The starting design was a minibinder of 63 residues, two helices joined by a loop, modelled against a YD repeat-containing protein from an unclassified Prevotella. The target sequence may represent a single domain of that protein.

Target: MRKVVFSILLLMSLSANAQQRQISYVETSSSGSWYHVYDTNGKKITTLAQQSVGELIGWSAEIIVTKSGSWYKILDPQGKTLKTMSEQTLGTVISVSGNTFTSRSGNWISIYDKTGRKISSRPAN

Starting design: LEKFIKKQLKKQIKQLRNLIKLYYRVKKSPKKPGPVRAAERRIKRNIKITIIKIILLIIYLAD

Predicted complex (target, then binder):
Amino acid sequence: MRKVVFSILLLMSLSANAQQRQISYVETSSSGSWYHVYDTNGKKITTLAQQSVGELIGWSAEIIVTKSGSWYKILDPQGKTLKTMSEQTLGTVISVSGNTFTSRSGNWISIYDKTGRKISSRPAN
Amino acid sequence: LEKFIKKQLKKQIKQLRNLIKLYYRVKKSPKKPGPVRAAERRIKRNIKITIIKIILLIIYLAD
């Protein structure tokens, strides 16, 4: 690869590193008291207290879902609450993907966006 | 431009160290549901990409 093309490709790839931070991994501390949120560059974004946010249900590159009592919280990668929703409304959150999460309530499987708006629903059977 | 490239090399080396540390944290996880296994694969891929970027930066500076 010629040096000019190589330099342009290298600069373009390095510039892409300025993108919005995404979650690569959420680590639960050994005591269970803390969630350490890491970005795709391996750097810590934040640490969340289990006492503050509740039990970790799941996460994606874009959101974190927790549950405290009968209440689910949808968090951004920095731990800011985007939406709080009752277990009575959602049922059981079964997966988290992209900017959405999926829940099952009775015979219905529903997909919600990170603001808590139902995007779709279908019968479980 | 050379100053920018040297700064980026330092940044990529720090990022590589951070990714390697995270990779071993993920490998040591006692539970490995699908999202954790996917994270392990992605982190490993990002390590490889970062190493390639470091090599390319070094080659450019050795010009």

The binder spanned two parts of the target. Its two ends lay along a largely hydrophobic target helix, with binder residues F4, Q8, Q12, L56, L57 and Y60 against the target's F6, L10, L11 and L14, and binder D63 paired with target K3. Its middle covered the target's strand residues Y25, E27 and Y38 and the loop from T40 to G42. All structures and effects described here came from computation, and none from experiment. Each trial introduced mutations into the parent, the best binder up to that point.

The first trial made Q15I in the binder's first helix, where the glutamine had rested against target N41. Under Q15I, binding was predicted to be better, and the variant became the parent. Isoleucine kept the contact with N41, and binder A39 gained one with target W59. The glutamine had formed no hydrogen bond to N41, so a nonpolar side chain probably covered the same surface at a lower cost in shed water.

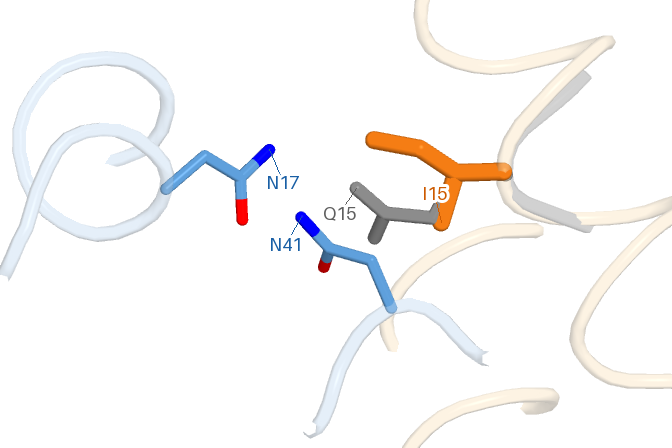
Q15I beside target N17 and N41, with the old side chain in gray, the new one in orange and target residues in blue. Here and below, any dashes link polar atoms that lie close in one sampled model; the text follows the consensus of the predictions, so the two can differ.

The second trial combined R25M+N46Q. Binder R25 had made a salt bridge to target E27 and a hydrogen bond to target Y38, while binder N46 had hydrogen-bonded to the backbone of target T40. The computed consequence was that binding worsened, and the parent was retained. Methionine still lay against E27 and Y38 but could replace neither polar interaction, and the longer glutamine only grazed T40. The binder also shifted and shed contacts on both helices. Losing polar anchors was a plausible cause, though the two mutations could not be judged separately.

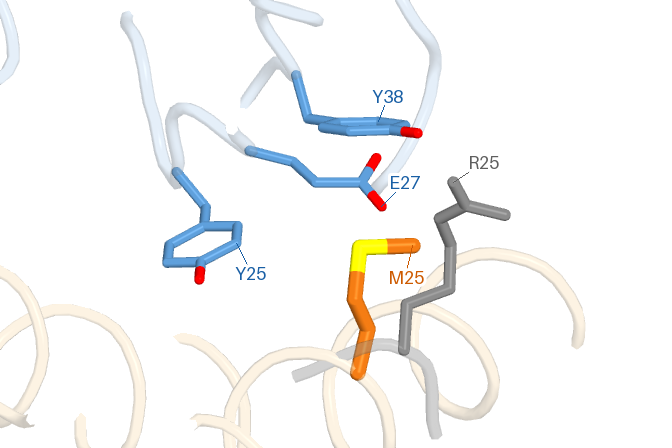
R25M with target Y25, E27 and Y38.

Next came S29D+L57A. S29, in the binder's loop, had no consistent partner, and L57, in its second helix, had leaned on target L10. With both mutations present, the modelled hold on the target tightened, and both were carried forward. The aspartate lay against target Y25 and hydrogen-bonded to it, whereas the alanine scarcely reached L10. Binder K53 gained a hydrogen bond to the backbone of target S13, and binder N46 lost its bond to T40. A carboxylate is a good acceptor for a tyrosine hydroxyl, making D29 the likelier contributor, although this trial did not isolate it.

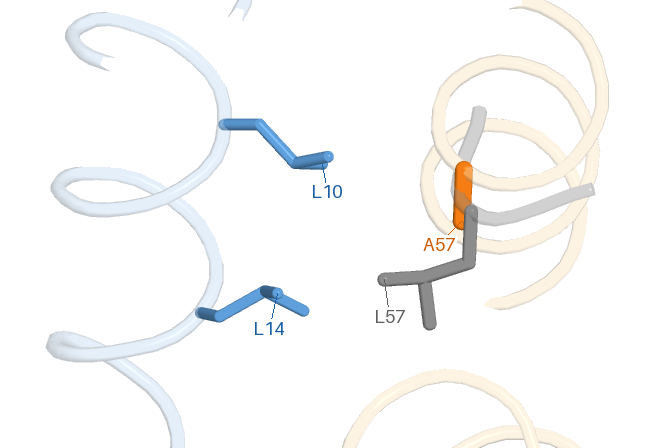
L57A with target L10 and L14.

In K28R+P35Q, the binder's lysine had made no lasting contact, and its proline, near the start of the second helix, had only brushed target W59. Under these mutations, predicted binding was better, and the variant became the parent. R28 also stayed clear of the target, but Q35 lay against W59 and hydrogen-bonded to its backbone. A hydrogen bond from binder K53 to target N17 was lost. The longer reach at position 35 offered the readiest explanation, without excluding an indirect effect of the arginine.

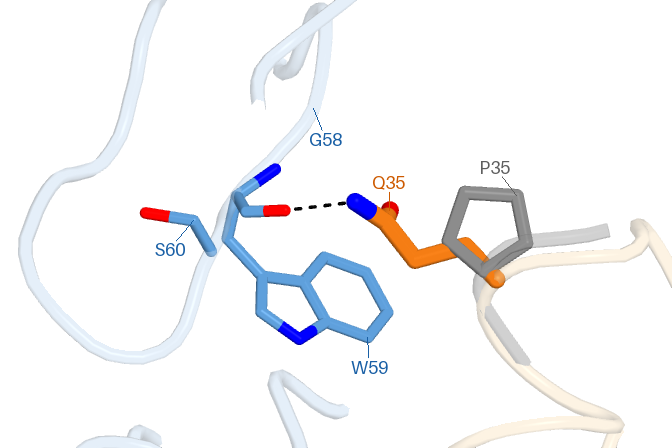
P35Q with target G58, W59 and S60.

The fifth trial, I15L, exchanged the isoleucine lying against target N41 for its isomer. The computed result was that binding held, and I15 stayed. Leucine made the same contact. Since both aliphatic residues served where glutamine had done less well, nonpolar character seemed to matter more here than the position of the branch.

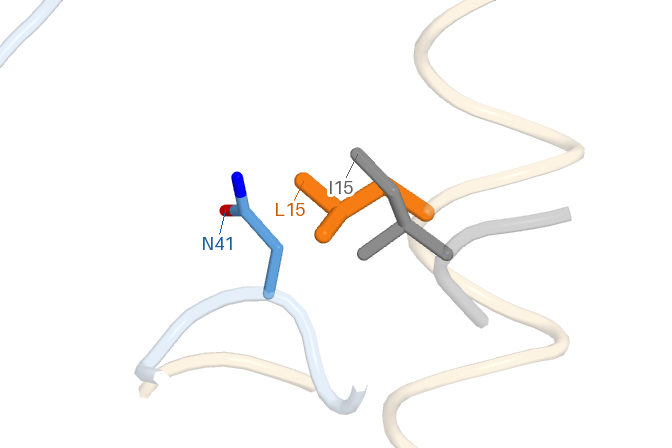
I15L beside target N41.

K53M+Y60K altered two residues of the second helix that faced the target helix. K53 had contacted target S13 and L14, and Y60 target F6 and L10. With this pair in place, the predicted hold was about the same, and the parent stood. Methionine only skimmed target L9 and S13, the new lysine found no regular partner, and binder F4 left target L11. The contacts did not explain why these losses cost so little, but the result suggested that this end of the interface was forgiving.

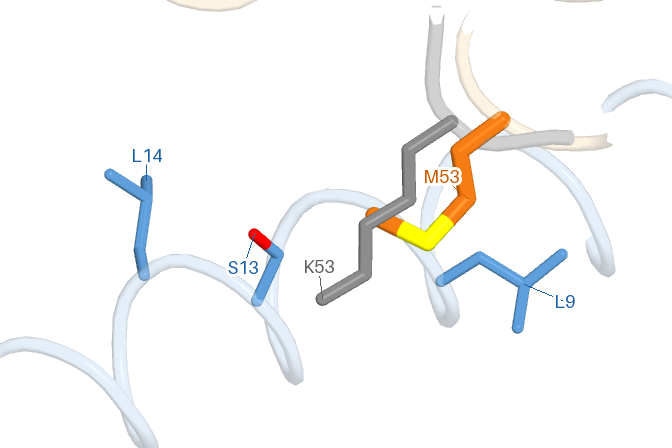
K53M with target L9, S13 and L14.

Q35T+A39H changed two binder residues one helical turn apart. Q35 had contacted target W59 and bonded to its backbone, and A39 had sat against target Y25. Under this pair, binding was predicted to be worse, and neither mutation was kept. Threonine lost touch with the target, while histidine reached both Y25 and W59. Binder R42 and K53 gained hydrogen bonds, yet binder V36 came away from Y25. The short threonine may have left W59 poorly covered, or the histidine may have crowded a space suited to alanine.

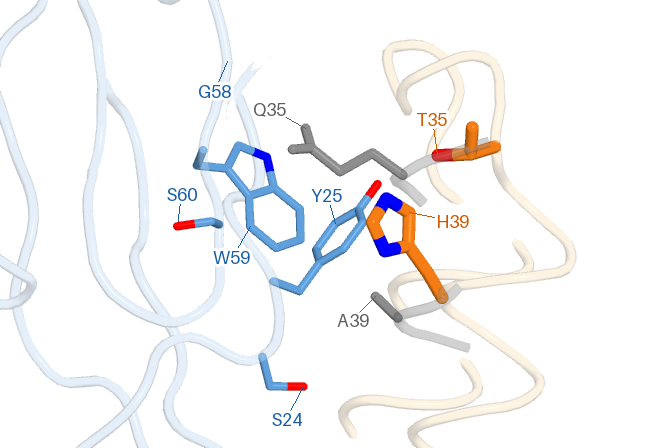
A39H+Q35T with target S24, Y25, G58, W59 and S60.

The eighth trial made L1M+Q35L+R42L+I59A. In the parent, L1 had touched target L11, Q35 had engaged target W59, R42 had grazed target S24, and I59 had rested on target F6. The modelled consequence was that binding improved, and all four passed into the new parent. L35 gave up the hydrogen bond but lay across target G58 and W59, and L42 settled against S24, as did its binder neighbour I43. M1 made only faint contact, and A59 none that persisted. Binder L19 gained target G42, while binder L22 and R25 drew away from target Y25 and Y38, respectively. A better nonpolar fit over the strands may have outweighed the losses, but no single mutation could be credited.

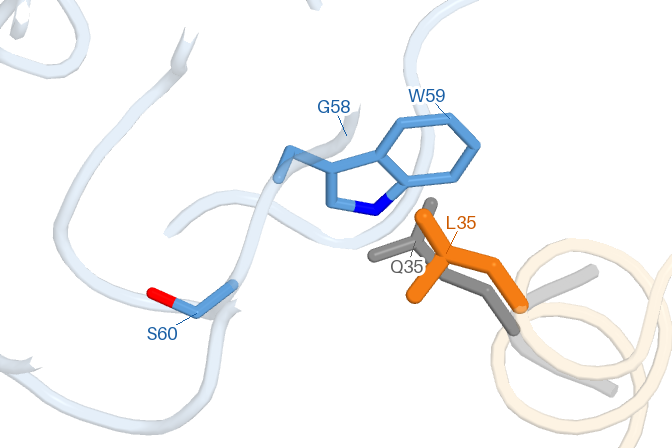
Q35L with target G58, W59 and S60.

I5K+N18I+L19I+R25M fell entirely within the binder's first helix. I5 had contacted target L10, N18 target G42, and L19 target N41 and G42, while R25 had formed the salt bridge to target E27. With these four present, the hold was predicted to loosen greatly, and the parent was kept. No reliable bound arrangement emerged, so new contacts could not be assigned. The variant put a charge at a hydrophobic contact, placed two β-branched residues against the target loop and removed a salt bridge, any of which could have contributed.

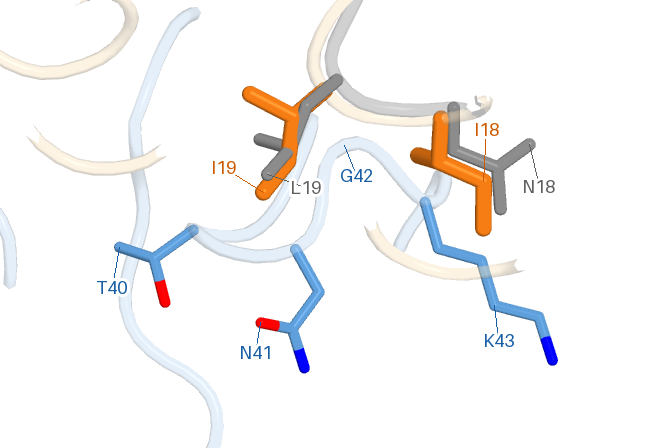
L19I+N18I, laid onto the parent's pose, with target T40, N41, G42 and K43.

In V26K+K53H, the binder's valine had lain against target Y25, and its lysine had contacted target L14 and hydrogen-bonded to target N17. Under these mutations, predicted binding was far worse, and both were discarded. K26 still met Y25, but H53 only brushed target L10 and L14. Binder K32 found the target's L56, while binder V36, I43 and L56 lost their partners. Because methionine at position 53 had been tolerated, the charge introduced into the nonpolar group around Y25 was a reasonable suspect, though histidine was not cleared.

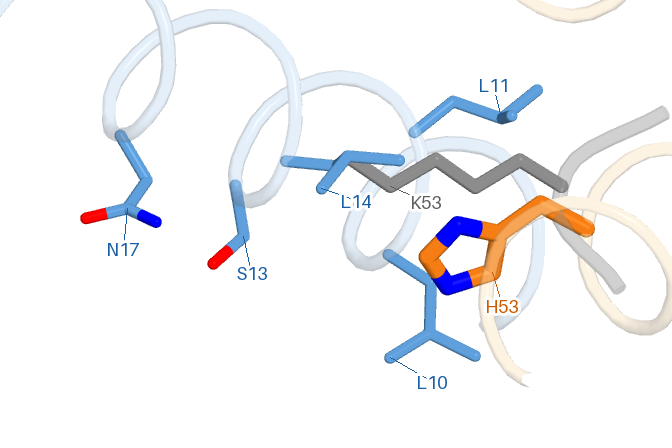
K53H with target L10, L11, S13, L14 and N17.

F4Y+D63R involved both ends of the binder, where F4 had rested on target L11 and D63 had made a salt bridge to target K3. The calculation indicated that binding held, and the parent was unchanged. Tyrosine traded the L11 contact for a hydrogen bond to target S15. Arginine found no partner, and binder Y60 also lost K3. Either the new bond offset these losses, or the terminal salt bridge, probably exposed to water, had been worth little.

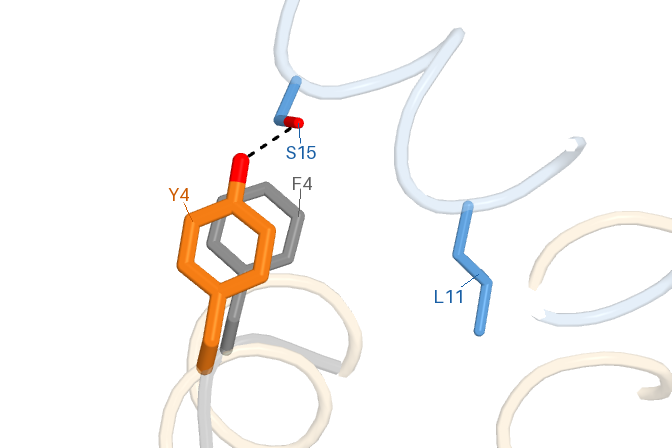
F4Y with target L11 and S15.

The twelfth trial, Q8F+K53P, replaced two binder residues that touched target L14, of which K53 also bonded to target N17. With both present, the modelled hold loosened sharply, and the variant was set aside. The binder shifted, bringing F8 against target L9 and S13 and P53 against target M12. Its first residues made new contacts along the target helix, but its L35 left target G58 and W59. Proline lacks the amide hydrogen needed in mid-helix and may have distorted the binder, although the bulky phenylalanine could also have displaced it.

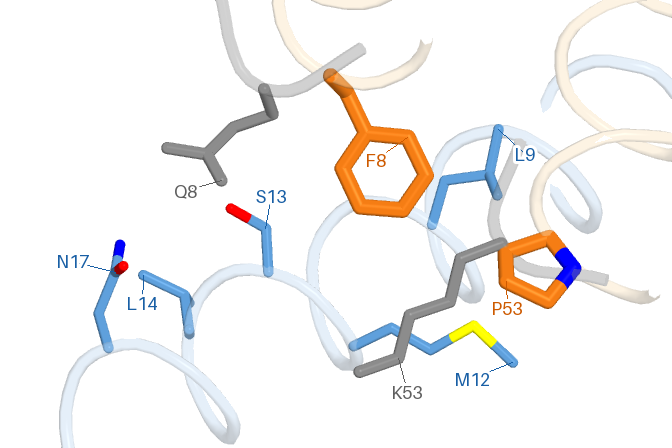
K53P+Q8F with target L9, M12, S13, L14 and N17.

D29M changed only the binder's loop aspartate, which had hydrogen-bonded to target Y25. Under D29M, binding was predicted to be worse, so the aspartate remained. Methionine made only glancing contact with Y25, and binder I43 and L56 lost target S24 and F6. This single mutation showed that the identity of residue 29 mattered in the model, most likely through the hydrogen bond, which the original serine had also failed to make.

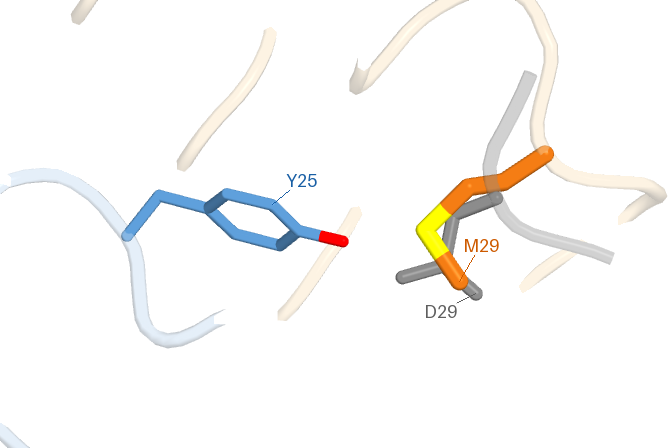
D29M beside target Y25.

L22R+D29Y replaced the same aspartate together with the binder leucine that had covered target Y38 and G42. The computed consequence was that binding worsened greatly, and the parent stood. R22 appeared well connected, with hydrogen bonds to target Y25 and Y38 and a salt bridge to target E27. Y29, however, only grazed target E27 and T28, and binder L19, L35 and V36 each lost a contact. The arginine's bonds evidently did not repay the cost of the pair, which probably included partly burying a charge and losing the link from D29 to Y25.

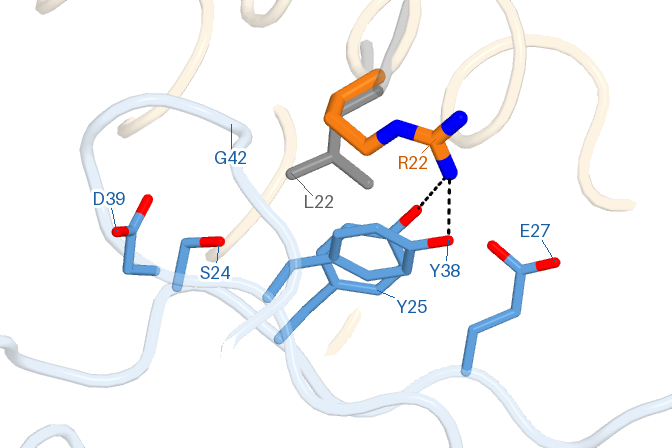
L22R with target S24, Y25, E27, Y38, D39 and G42.

L19I+L22Y+K53L+L56W touched both regions of the interface. Binder L19 and L22 had covered target N41, G42 and Y38, while binder K53 and L56 had met target L14, N17 and F6. With all four present, the predicted hold loosened severely, and none was adopted. The model gave no dependable placement of the binder. Two large aromatic rings may have overfilled spaces that suited leucine. L19I had also been in the other variant that could not be placed, but it was never tested alone.

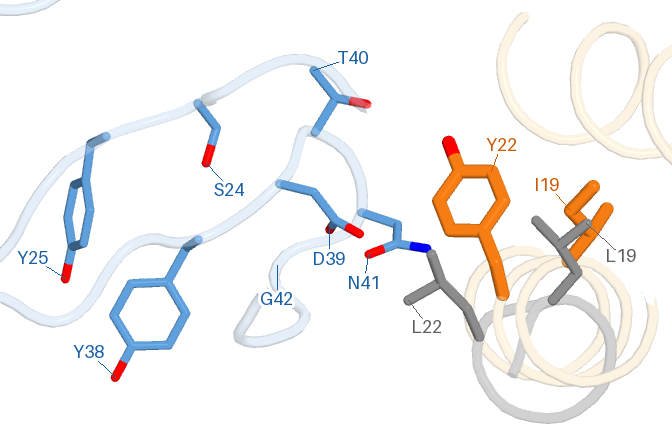
L22Y+L19I with target S24, Y25, Y38, D39, T40, N41 and G42.

A57L restored the binder's original leucine where alanine had been just within reach of target L10. Under A57L, predicted binding was essentially unaffected, and A57 stayed. The leucine now lay against target M12, while binder I5 and L56 lost target L10 and F6, so contacts were exchanged without net benefit. This indifference supported the inference that S29D had supplied the gain in the third trial.

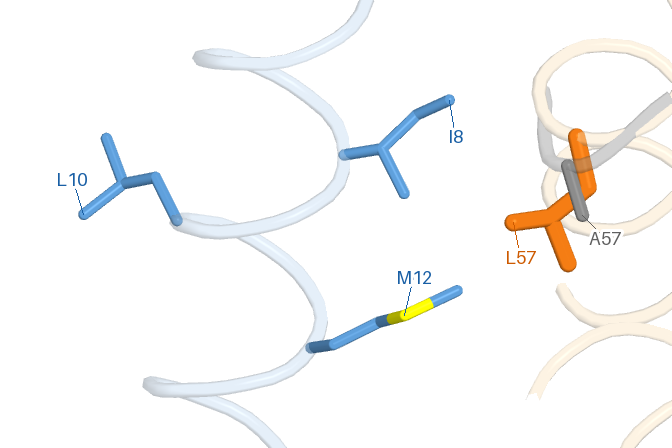
A57L with target I8, L10 and M12.

The best design overall was the one from the eighth trial, carrying L1M+Q15I+K28R+S29D+P35L+R42L+L57A+I59A. It was predicted to bind far better than the starting design, and its interface was modelled with confidence.

Final design: MEKFIKKQLKKQIKILRNLIKLYYRVKRDPKKPGLVRAAERLIKRNIKITIIKIILAIAYLAD

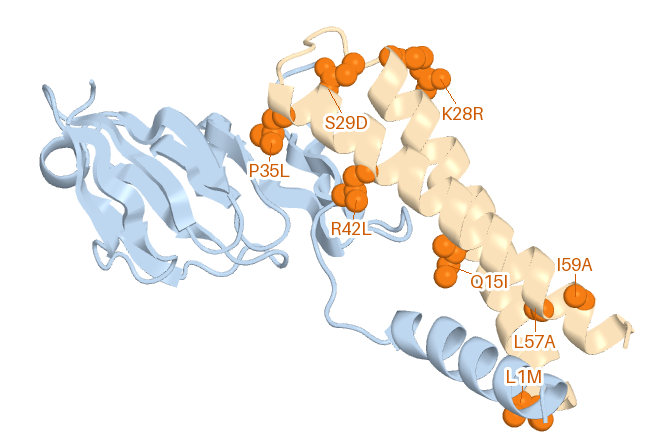
The whole final complex, with the target in pale blue, the binder in pale orange and side chains that differ from the start as orange spheres.

The predictions favored a binder that fitted closely over the target's strands and adjoining loop. The clearest preferences were for isoleucine or leucine at binder position 15, against target N41, and for aspartate at position 29, hydrogen-bonded to target Y25. Less directly, they favored binder L19 and L22 over target G42 and Y38, small nonpolar residues at 26, 36 and 39 around Y25, and leucines at 35 and 42 against target W59 and S24. The best design also retained the salt bridge from binder R25 to target E27 and the bond from binder N46 to the backbone of target T40.

Along the target helix, the predictions tolerated some substitutions at binder positions 4, 53, 57, 60 and 63, even when contacts were lost. They disfavored variants that placed a charge at 22 or 26, enlarged the leucines at 22 and 56 to aromatic residues, removed R25 or put proline in the middle of a helix, although each of these changes was seen only alongside other mutations.